# A Nanobody Against a General Stress Protein 17M-like Domain

The target is a general stress protein 17M-like domain-containing protein from Chloroflexota. Every structure and outcome below was computed by a structure prediction model, and none has been checked by experiment.

Target sequence, numbered from the first residue shown: MAKTVVRLFKDSQQAEKAVADLKAAGYTAEDIGILTASISAAKRLAGDTTIAKDLSLPEAGPVCAIGPVAAVLNEVLTSKGDGEAALAATLNIPEETVKYYEFGVAMGGVLISVHTDEGRSSKAQEILRFAGAETIEKGARWSKSPGFASASRMTQTNPIDAPMSGDFRRY

Starting nanobody, numbered sequentially rather than by an antibody scheme: QVQLQESGGGLVQAGGSLRLSCAVSGIIFSLYNMYWYRQAPGKQRELVAIIPTEGPPFYADSAKGRFTISRDNTKNTVYLQMDNLKPEDTAVYYCNARYKYTQYWGQGTQVTVSS

The two are predicted to dock like this:
């Protein structure tokens, strides 16, 4: 059964470690999706993989994509479809979670997805966590911040912070 | 038509504070996520802070702890309170509004921090 693991990294060094560790564990470039606002980070992360450039998402603005995420965004945005909805479907997460990740990417974060199966997903999650990935569980306080009401204190929904590290192209 | 007008920039000494404002007209302001960008001479434009329509703001590491973004939907205005300013904060600051695939930019306001 297909399974996708998605994590946001605060900076590109952590993302580079994550990608290296995933490849060492047997995940291929075809298994690994990457979304970042930084062309320089994309170049370091891509290795020999093609970087999809000149893409734009509503909350993130200009982005670069690699792997399965690039394939989906190229197809959908070329046909003038909805890139956020396509990411939500591809990553198997709610659109609101995609919007949250877009804010993180805009701030210089790197979104990494591992497209695998249920039997291998736990290993991918551990590799991403060990590299320092922020998860919604780990930092989920946005629904519990001042001015919000939340029924559960144990549920993670907090935004993932990311440093500013990318370049933005003019529109 | 749509206008985003920044104000509140100027010359300030290091350690000082400024409050930038961006007044917005011609859109349904409550639908738009609001962004502050800055561009220093010889550098590329960088995102400083985001305040979504709902939820907490986001800050670049260079701004965290010193800058505060806020919005007032009744006045169609977004603010950037900048405290403990440093010479490296010298830049033109731009507000930006985004909803879906539509965005608008202001013309910018100069912030100059002297040592």
């Amino acid at each position: 059964m297909a399974k996708t693991v998605v994590r946001l990294f605060k900076d590109s060094q952590q993302a580079e470690k994550a990608v290296a560790d995933l490849k060492a564990a047997g995940y291929t470039a075809e298994d690994i999706g990457i979304l970042t606002a930084s062309i320089s980070a994309a170049k370091r992360l891509a290795g020999d993989t093609t970087i999809a450039k000149d893409l734009s998402l509503p909350e993130a603005g200009p982005v670069c994509a690699i792997g399965p995420v690039a394939a989906v965004l190229n197809e959908v945005l070329t046909s003038k479809g909805d890139g956020e909805a396509a990411l939500a479907a591809t990553l198997n997460i709610p659109e609101e979670t995609v919007k949250y990740y877009e804010f993180g990417v805009a701030m210089g974060g790197v979104l990494i997805s591992v497209h695998t199966d249920e039997g291998r997903s736990s290993k991918a999650q551990e590799i991403l966590r060990f590299a320092g990935a922020e998860t919604i569980e780990k930092g989920a306080r946005w629904s519990k911040s001042p001015g919000f009401a939340s029924a559960s204190r144990m549920t993670q929904t907090n935004p993932i912070d990311a440093p500013m590290s990318g370049d933005f192209r003019r529109y | 038509q749509v206008q985003l007008q920044e104000s509140g920039g100027g010359l300030v000494q290091a350690g000082g504070s400024l409050r930038l404002s961006c007044a917005v007209s011609g859109i349904i302001f409550s639908l738009y996520n609001m962004y502050w960008y800055r561009q220093a001479p010889g550098k590329q434009r960088e995102l400083v802070a985001i305040i979504p329509t709902e939820g907490p703001p986001f800050y670049a590491d260079s701004a965290k702890g010193r800058f505060t973004i806020s919005r007032d939907n009744t006045k169609n205005t977004v603010y950037l309170q900048m405290d403990n300013l440093k010479p490296e904060d010298t830049a033109v600051y731009y507000c930006n509004a985004r909803y879906k695939y539509t965005q608008y930019w202001g013309q910018g306001t100069q912030v100059t921090v002297s040592s």

## P56G and Y59N

The first mutant changes two CDR2 residues of the starting design, which serves as the first baseline. P56 makes no steady contact with the target, and Y59 only grazes target M107. The swaps bring in glycine, which has no side chain, and the small, polar asparagine.

The modelled interface improves greatly, and the double mutant becomes the baseline. The binder shifts in its pose. G56 now forms a backbone-to-backbone hydrogen bond with target A140, and N59 forms one with W142. Nearby, binder E54 gains a salt bridge with K138. Losing a rigid proline and a bulky tyrosine may let CDR2 lie closer to the target strand, though the two swaps cannot be separated.

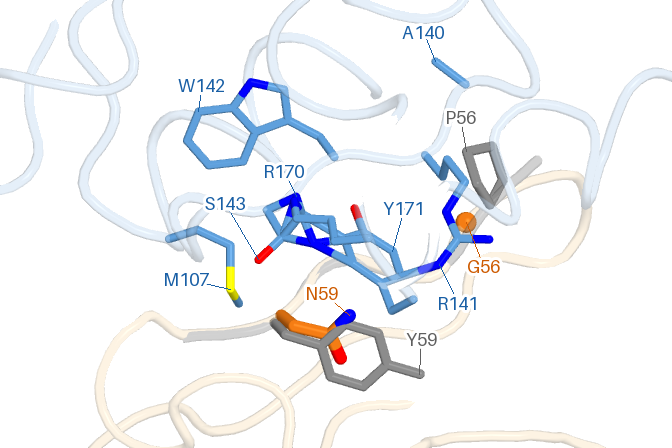
P56G and Y59N near target M107, A140, R141 and W142, with the old binder laid onto the new pose: old side chains gray, new ones orange, target residues blue. Dashes in these pictures mark polar contacts in a single prediction; some don't hold up in repeat predictions, and the text doesn't count them.

## Y101R

Y101 sits in CDR3, where its ring rests on target P58 and its side chain hydrogen-bonds to the backbone of G83. This swap replaces it with arginine, which is long, flexible and positively charged.

Predicted affinity is much lower, so the baseline stands. R101 finds no steady contact, the pose shifts, and binder Y35 loses its hydrogen bond to the backbone of target E59. A likely reason is that arginine has no aromatic ring to rest on the proline.

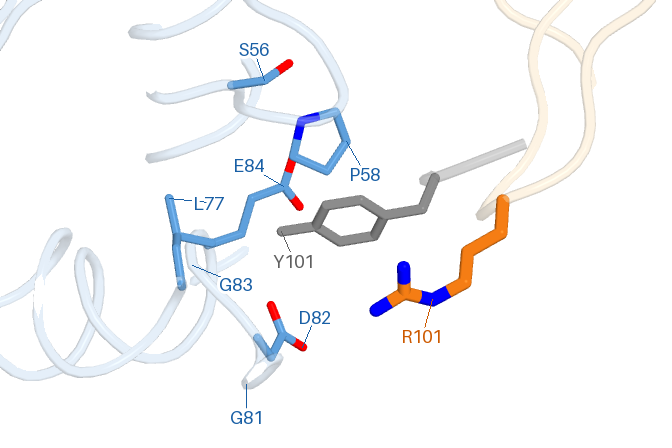
Y101R beside target P58, D82, G83 and E84.

## N33F, E54M, G56M and F58V

Four swaps come together here. In CDR1, N33 hydrogen-bonds to target E59 and lies against F103. In CDR2, E54 pairs with K138, G56 bonds through its backbone to A140, and F58 fills a pocket lined by Y100, F103, G104 and M107. The replacements are all hydrophobic.

The modelled interface deteriorates sharply, and the baseline is kept. The model no longer settles on a binding pose, so there are no new contacts to read. Removing polar and charged partners while shrinking F58 plausibly costs a lot, but no single swap can be blamed.

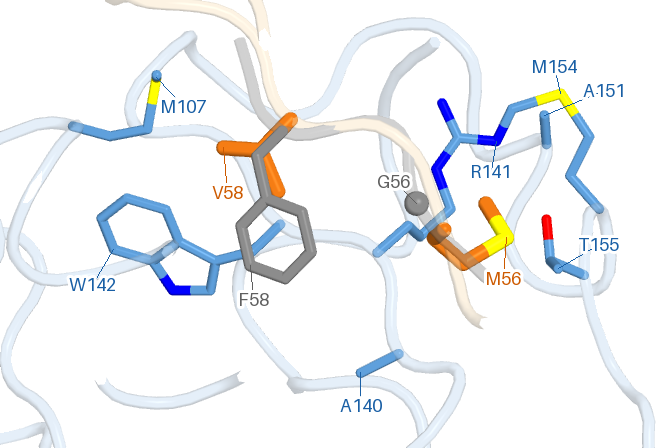
F58V and G56M near target M107, A140, R141 and W142, with the mutant laid onto the earlier pose.

## P57E

P57, in CDR2, touches target R141 and shares a backbone hydrogen bond with W142. This single swap puts a negatively charged glutamate there.

Predicted affinity is higher, and P57E joins the baseline. E57 keeps the old contacts, adds a salt bridge with R141, and bonds through its backbone to A140 as well as W142. The opposite charges probably account for much of the gain. There is a small cost: binder E54 now lies near target E96, which is also negative.

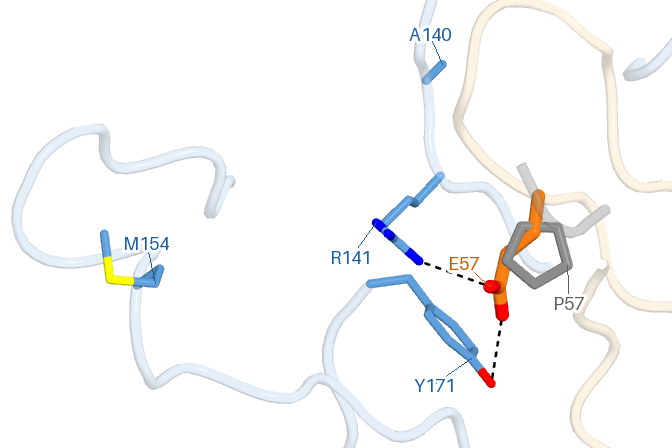
P57E facing target R141, with A140 alongside.

## G56L, N59V, R98L and Y101D

This mutant spans two loops. In CDR2, G56 lightly touches target G139, A140 and R141, while N59 holds W142 by a backbone hydrogen bond. In CDR3, the R98 side chain bonds to the backbone of P58 and E59, and Y101 contacts P58, D82 and G83. Three swaps bring in aliphatic side chains, and the fourth an aspartate.

The baseline survives, because the modelled interface becomes much worse and the pose is lost. Y101D places a negative charge near target D82, and R98L gives up a polar side chain. Either could hurt, but the combination hides their shares.

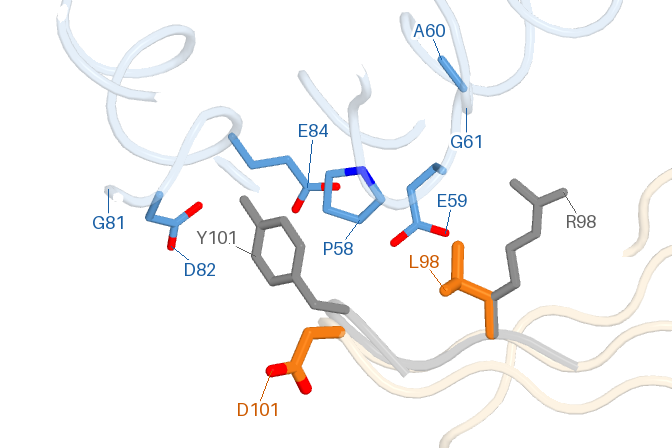
Y101D and R98L near target P58, E59 and D82, with the mutant laid onto the earlier pose.

## Y35R, G55D, F58L and R98V

Y35 in CDR1 hydrogen-bonds to the backbone of target E59 and rests on F103. G55 in CDR2 bonds through its backbone to Y100, F58 occupies its pocket, and R98 in CDR3 holds the backbone of P58 and E59. All four are replaced at once.

A large drop in predicted affinity follows, with no reliable pose, and the baseline is unchanged. Leucine is hydrophobic like phenylalanine but lacks its flat ring, which may matter among Y100 and F103. The other three swaps could contribute just as much.

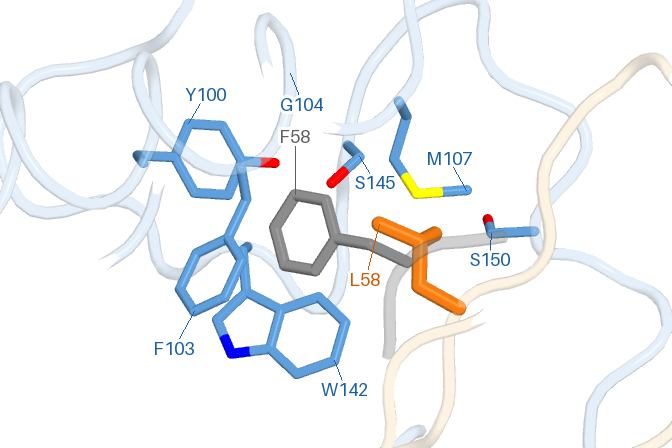
F58L near target Y100, F103, G104, M107 and W142.

## N33R

N33 hydrogen-bonds to target E59 and lies against F103. Here it alone becomes arginine, whose positive charge could pair with E59.

The salt bridge does form, and R33 still contacts F103, yet the modelled interface is far worse and the baseline remains. The pose shifts, Y35 leaves F103, and backbone hydrogen bonds from E54 to Y100 and from the R98 side chain to E59 disappear. The contacts do not fully explain so large a loss. Arginine's size may be what displaces the binder.

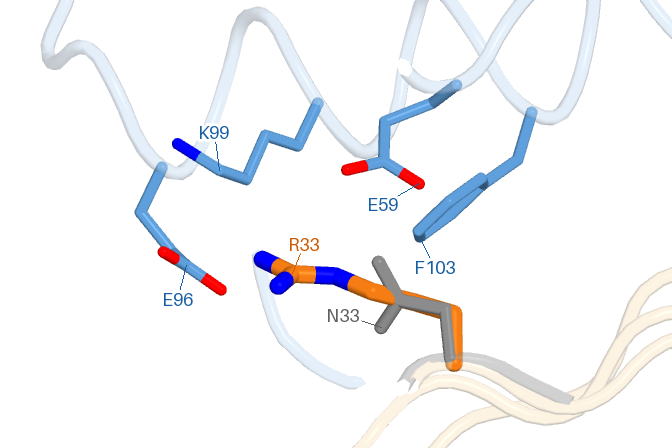
N33R near target E59 and F103, with the old binder laid onto the new pose.

## E57D, F58Y, R98S and K100A

E57 has its salt bridge with target R141, F58 its largely hydrophobic pocket, and R98 its hold on the backbone of P58 and E59. K100, in CDR3, only brushes P58. The swaps shorten E57, add a hydroxyl at position 58, and trim both CDR3 residues.

Predicted affinity falls steeply, no dependable pose emerges, and the baseline carries on. Aspartate keeps the charge but reaches less far, and tyrosine brings a polar group into a greasy pocket. Both are plausible faults, neither isolated.

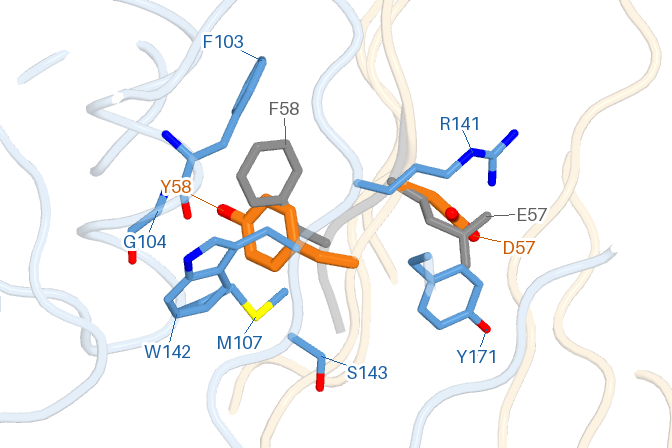
F58Y and E57D near target F103, M107, R141 and W142, with the mutant laid onto the earlier pose.

## P52V, G55L, E57I and K100I

P52, in CDR2, rests on target Y100 and F103. G55 contributes its backbone bond to Y100, E57 its salt bridge with R141, and K100 a light touch on P58. Each is replaced by an aliphatic residue.

The model finds no settled pose, the interface deteriorates greatly, and the baseline holds. Isoleucine cannot form a salt bridge with R141, a probable part of the loss, though the other swaps remain entangled with it.

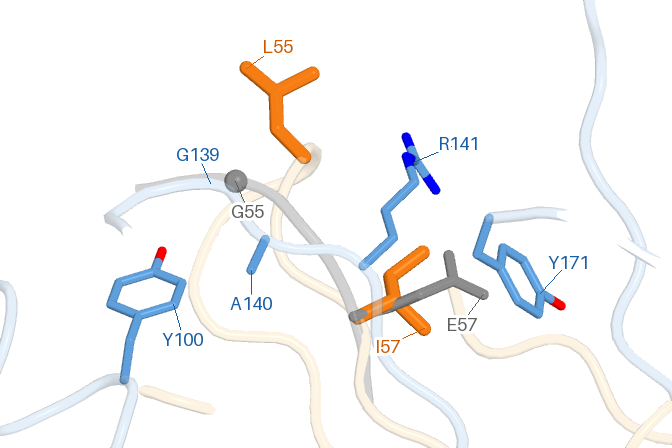
E57I and G55L near target Y100, G139, A140 and R141, with the mutant laid onto the earlier pose.

## I50L

I50 sits in CDR2 against target F103 and M107. Leucine has the same atoms and the same greasy character, but branches at a different point.

Predicted affinity is lower, though not drastically, and the baseline stays. L50 keeps both contacts. Binder D61 even gains a hydrogen bond to the backbone of target S145, while Y35 loses F103. Since size and polarity are matched, side-chain shape is the likeliest difference.

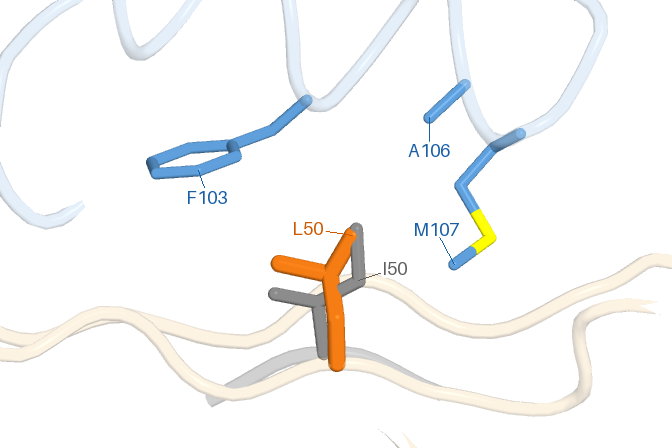
I50L against target F103, A106 and M107.

## Y35F and Y101S

Y35 bonds to the backbone of target E59 and rests on F103. Y101 touches P58 and hydrogen-bonds to D82 and the backbone of G83. One swap removes only a hydroxyl, and the other replaces a large ring with a small polar group.

The modelled interface is worse, so neither swap is adopted. F35 keeps F103 but loses the hydrogen bond, S101 makes no steady contact, and the pose shifts. Lost polar contacts at both sites fit the decline, without showing which matters more.

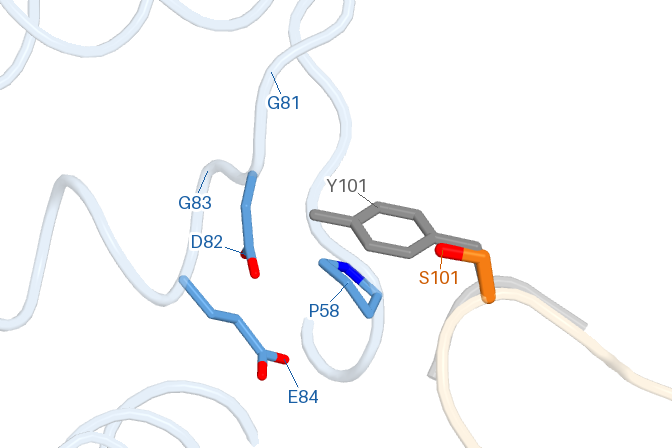
Y101S near target P58, D82 and G83.

## N59K and Y101H

N59 shares a backbone hydrogen bond with target W142, and Y101 contacts P58, D82 and G83. The swaps introduce a long, positive lysine and a smaller aromatic ring.

Predicted affinity is essentially unchanged, and the baseline is retained. K59 keeps the W142 bond and adds another backbone bond, to K144, while H101 merely grazes P58. Y35 loses F103, but E54 no longer crowds E96. The gains at one site may offset the losses at the other.

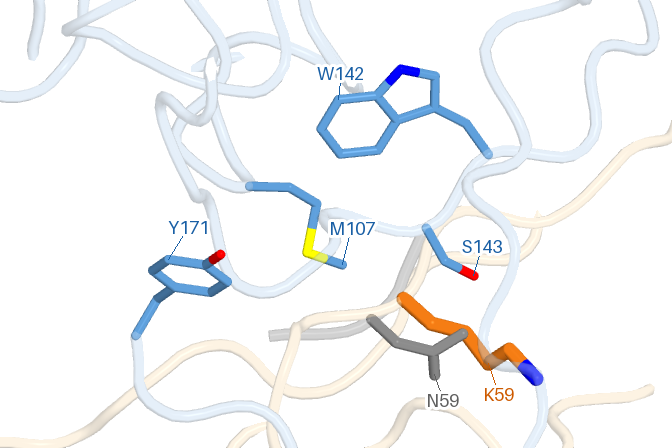
N59K near target W142 and S143.

## F58Y and Y101D

F58 lies among target Y100, F103, G104, M107 and W142, while Y101 contacts P58, D82 and G83. This mutant adds a hydroxyl to the first and makes the second a short, negative aspartate.

The outcome is a much poorer modelled interface with no trustworthy pose, leaving the baseline in place. An aspartate close to target D82 would be expected to repel it, but tyrosine at position 58 may share the blame.

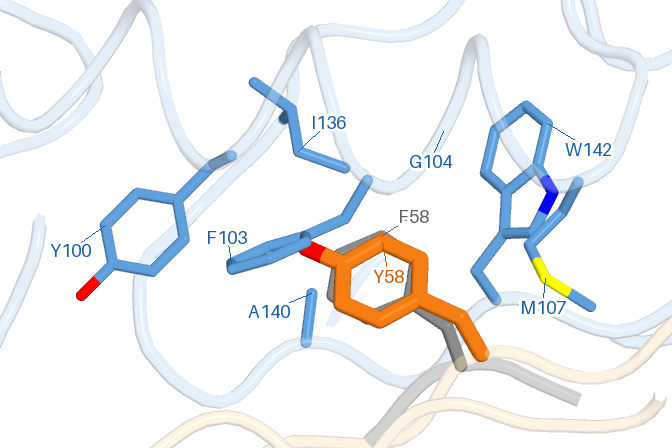
F58Y in the pocket formed by target Y100, F103, G104, M107 and W142.

## G55E, E57D, F58R and R98L

Three neighbours in CDR2 and one CDR3 residue change together. G55 bonds through its backbone to target Y100, E57 pairs with R141, F58 fills its pocket, and R98 holds the backbone of P58 and E59.

Predicted affinity collapses along with the pose, and the baseline is not replaced. Arginine puts a positive charge where phenylalanine met mostly hydrophobic surface, a likely penalty, although three other swaps accompany it.

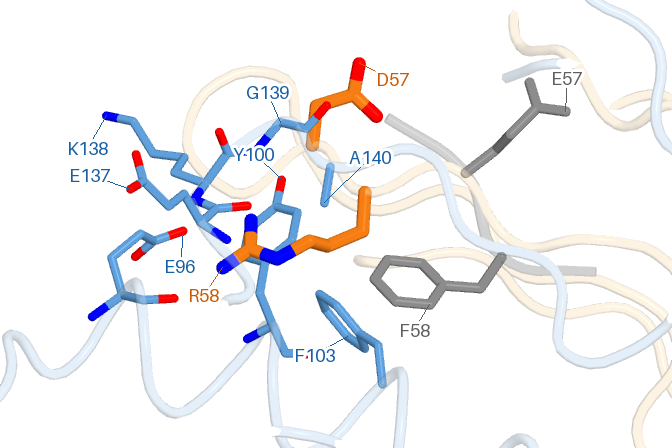
F58R and E57D near target Y100, F103, K138 and A140, with the mutant laid onto the earlier pose.

## L31T, N33H, T53S and K100R

L31 in CDR1 and T53 in CDR2 make no steady contact. N33 hydrogen-bonds to target E59 and lies against F103, and K100 brushes P58. The new residues are threonine, histidine, serine and arginine.

The modelled interface improves, and all four swaps enter the baseline. H33 lies against both E59 and F103, though the hydrogen bond goes. R100 lightly touches P58, E59 and D82, while T31 and S53 remain without contacts. Backbone bonds from E54 to Y100 and from the R98 side chain to E59 are lost, but so is the crowding of E54 and E96. Histidine, both aromatic and polar, may suit the F103 and E59 pair, though its share is not isolated.

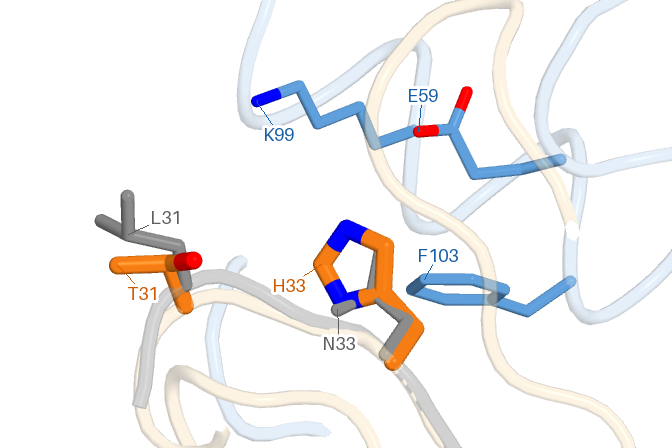
N33H and L31T near target E59 and F103.

## G55S

G55 reaches target Y100 through a backbone hydrogen bond. Serine adds just a small hydroxyl-bearing side chain.

Predicted affinity is much lower, and the baseline stands. Oddly, S55 keeps the Y100 bond and gains a backbone bond to G139, and E54 recovers its salt bridge with K138. These contacts do not explain the result. The pose does shift, so even a small side chain may be too much here.

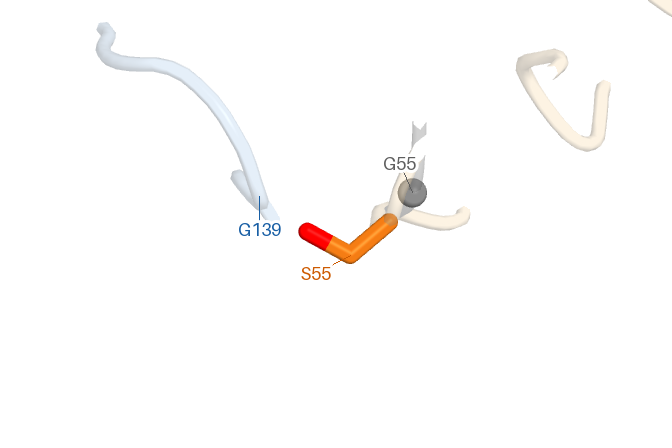
G55S near target G139, with the old binder laid onto the new pose.

## E57D and F58W

E57 pairs with target R141 and bonds through its backbone to A140 and W142. F58 sits among Y100, F103, G104, M107 and W142. The first swap shortens an acid, and the second enlarges an aromatic ring.

The modelled interface deteriorates greatly, so the baseline is kept. D57 retains the salt bridge but loses the A140 bond. W58 keeps every F58 contact and adds I136, yet Y35 leaves F103 and G55 loses Y100. Tryptophan's extra bulk may disturb the surrounding fit, but the shorter acid could also be responsible.

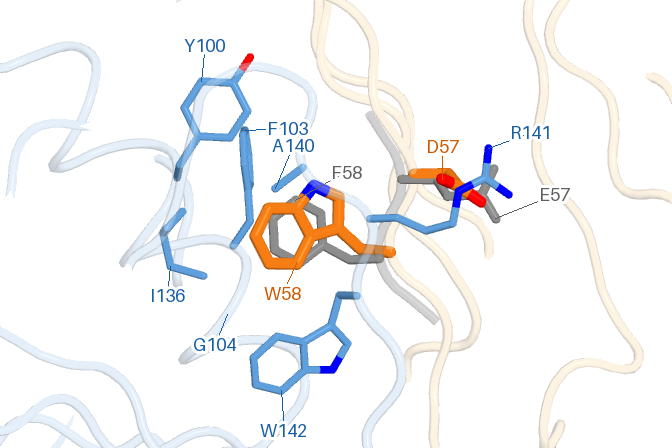
F58W and E57D near target Y100, F103, I136, R141 and W142.

## E54Y and G56N

E54 lies against target K138, and G56 lightly touches G139, A140 and R141. The swaps exchange a negative charge for an aromatic ring and give the glycine a polar side chain.

Predicted affinity is far lower, the pose is no longer dependable, and the baseline is unchanged. Losing the negative charge beside K138 is one plausible cause, and crowding at position 56 is another.

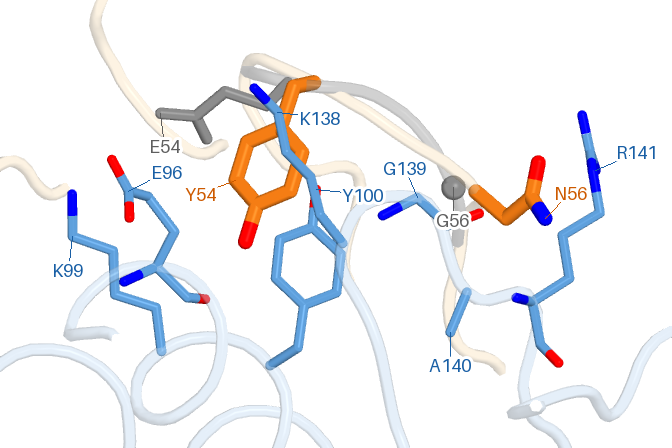
E54Y and G56N near target K138, G139, A140 and R141, with the mutant laid onto the earlier pose.

## The best design

The best design is the mutant that added L31T, N33H, T53S and K100R to P56G, Y59N and P57E. Its modelled interface is a large improvement on the starting design.

Best design sequence: QVQLQESGGGLVQAGGSLRLSCAVSGIIFSTYHMYWYRQAPGKQRELVAIIPSEGGEFNADSAKGRFTISRDNTKNTVYLQMDNLKPEDTAVYYCNARYRYTQYWGQGTQVTVSS

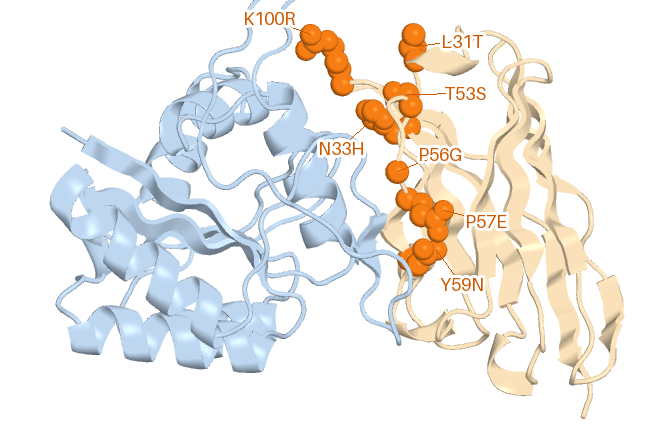
The whole complex, target pale blue and binder pale orange, with side chains that differ from the start as orange spheres.

## What this target wants from a binder

The predictions favor a CDR2 that meets two surfaces at once. Toward the target helices, around Y100, F103 and M107, they favor hydrophobic side chains. Isoleucine at position 50 does better than leucine when tested alone. Phenylalanine at 58 is never bettered by valine, leucine, tyrosine, arginine or tryptophan, though each arrived with other swaps.

Toward the strand around R141 and W142, backbone hydrogen bonds and charge matter more. Glutamate at 57 has the clearest support, as a single swap that adds a salt bridge with R141. Aspartate and isoleucine there appear only in failing combinations. Glycine is favored at 55, where even serine alone is costly. It also looks best at 56, with less certainty. Asparagine suits 59, and lysine may be tolerated.

In CDR1, position 33 appears to want a modest polar residue beside E59 and F103. Histidine arrived in a successful group, while arginine alone fails despite its salt bridge. Tyrosine at 35 offers both a ring for F103 and a hydrogen bond to E59.

In CDR3, tyrosine at 101 is the safest choice beside P58 and D82. Arginine is clearly poor, aspartate is suspect, and histidine may be acceptable. Arginine at 98 is worth keeping, since every mutant that replaced it fared badly, though never on its own.

The broader lesson is to match the greasy helix face with well-shaped hydrophobic groups, place negative charge near R141 and K138 but away from E96 and D82, and leave CDR2 room to lie close. A new contact is not enough if gaining it moves the whole binder.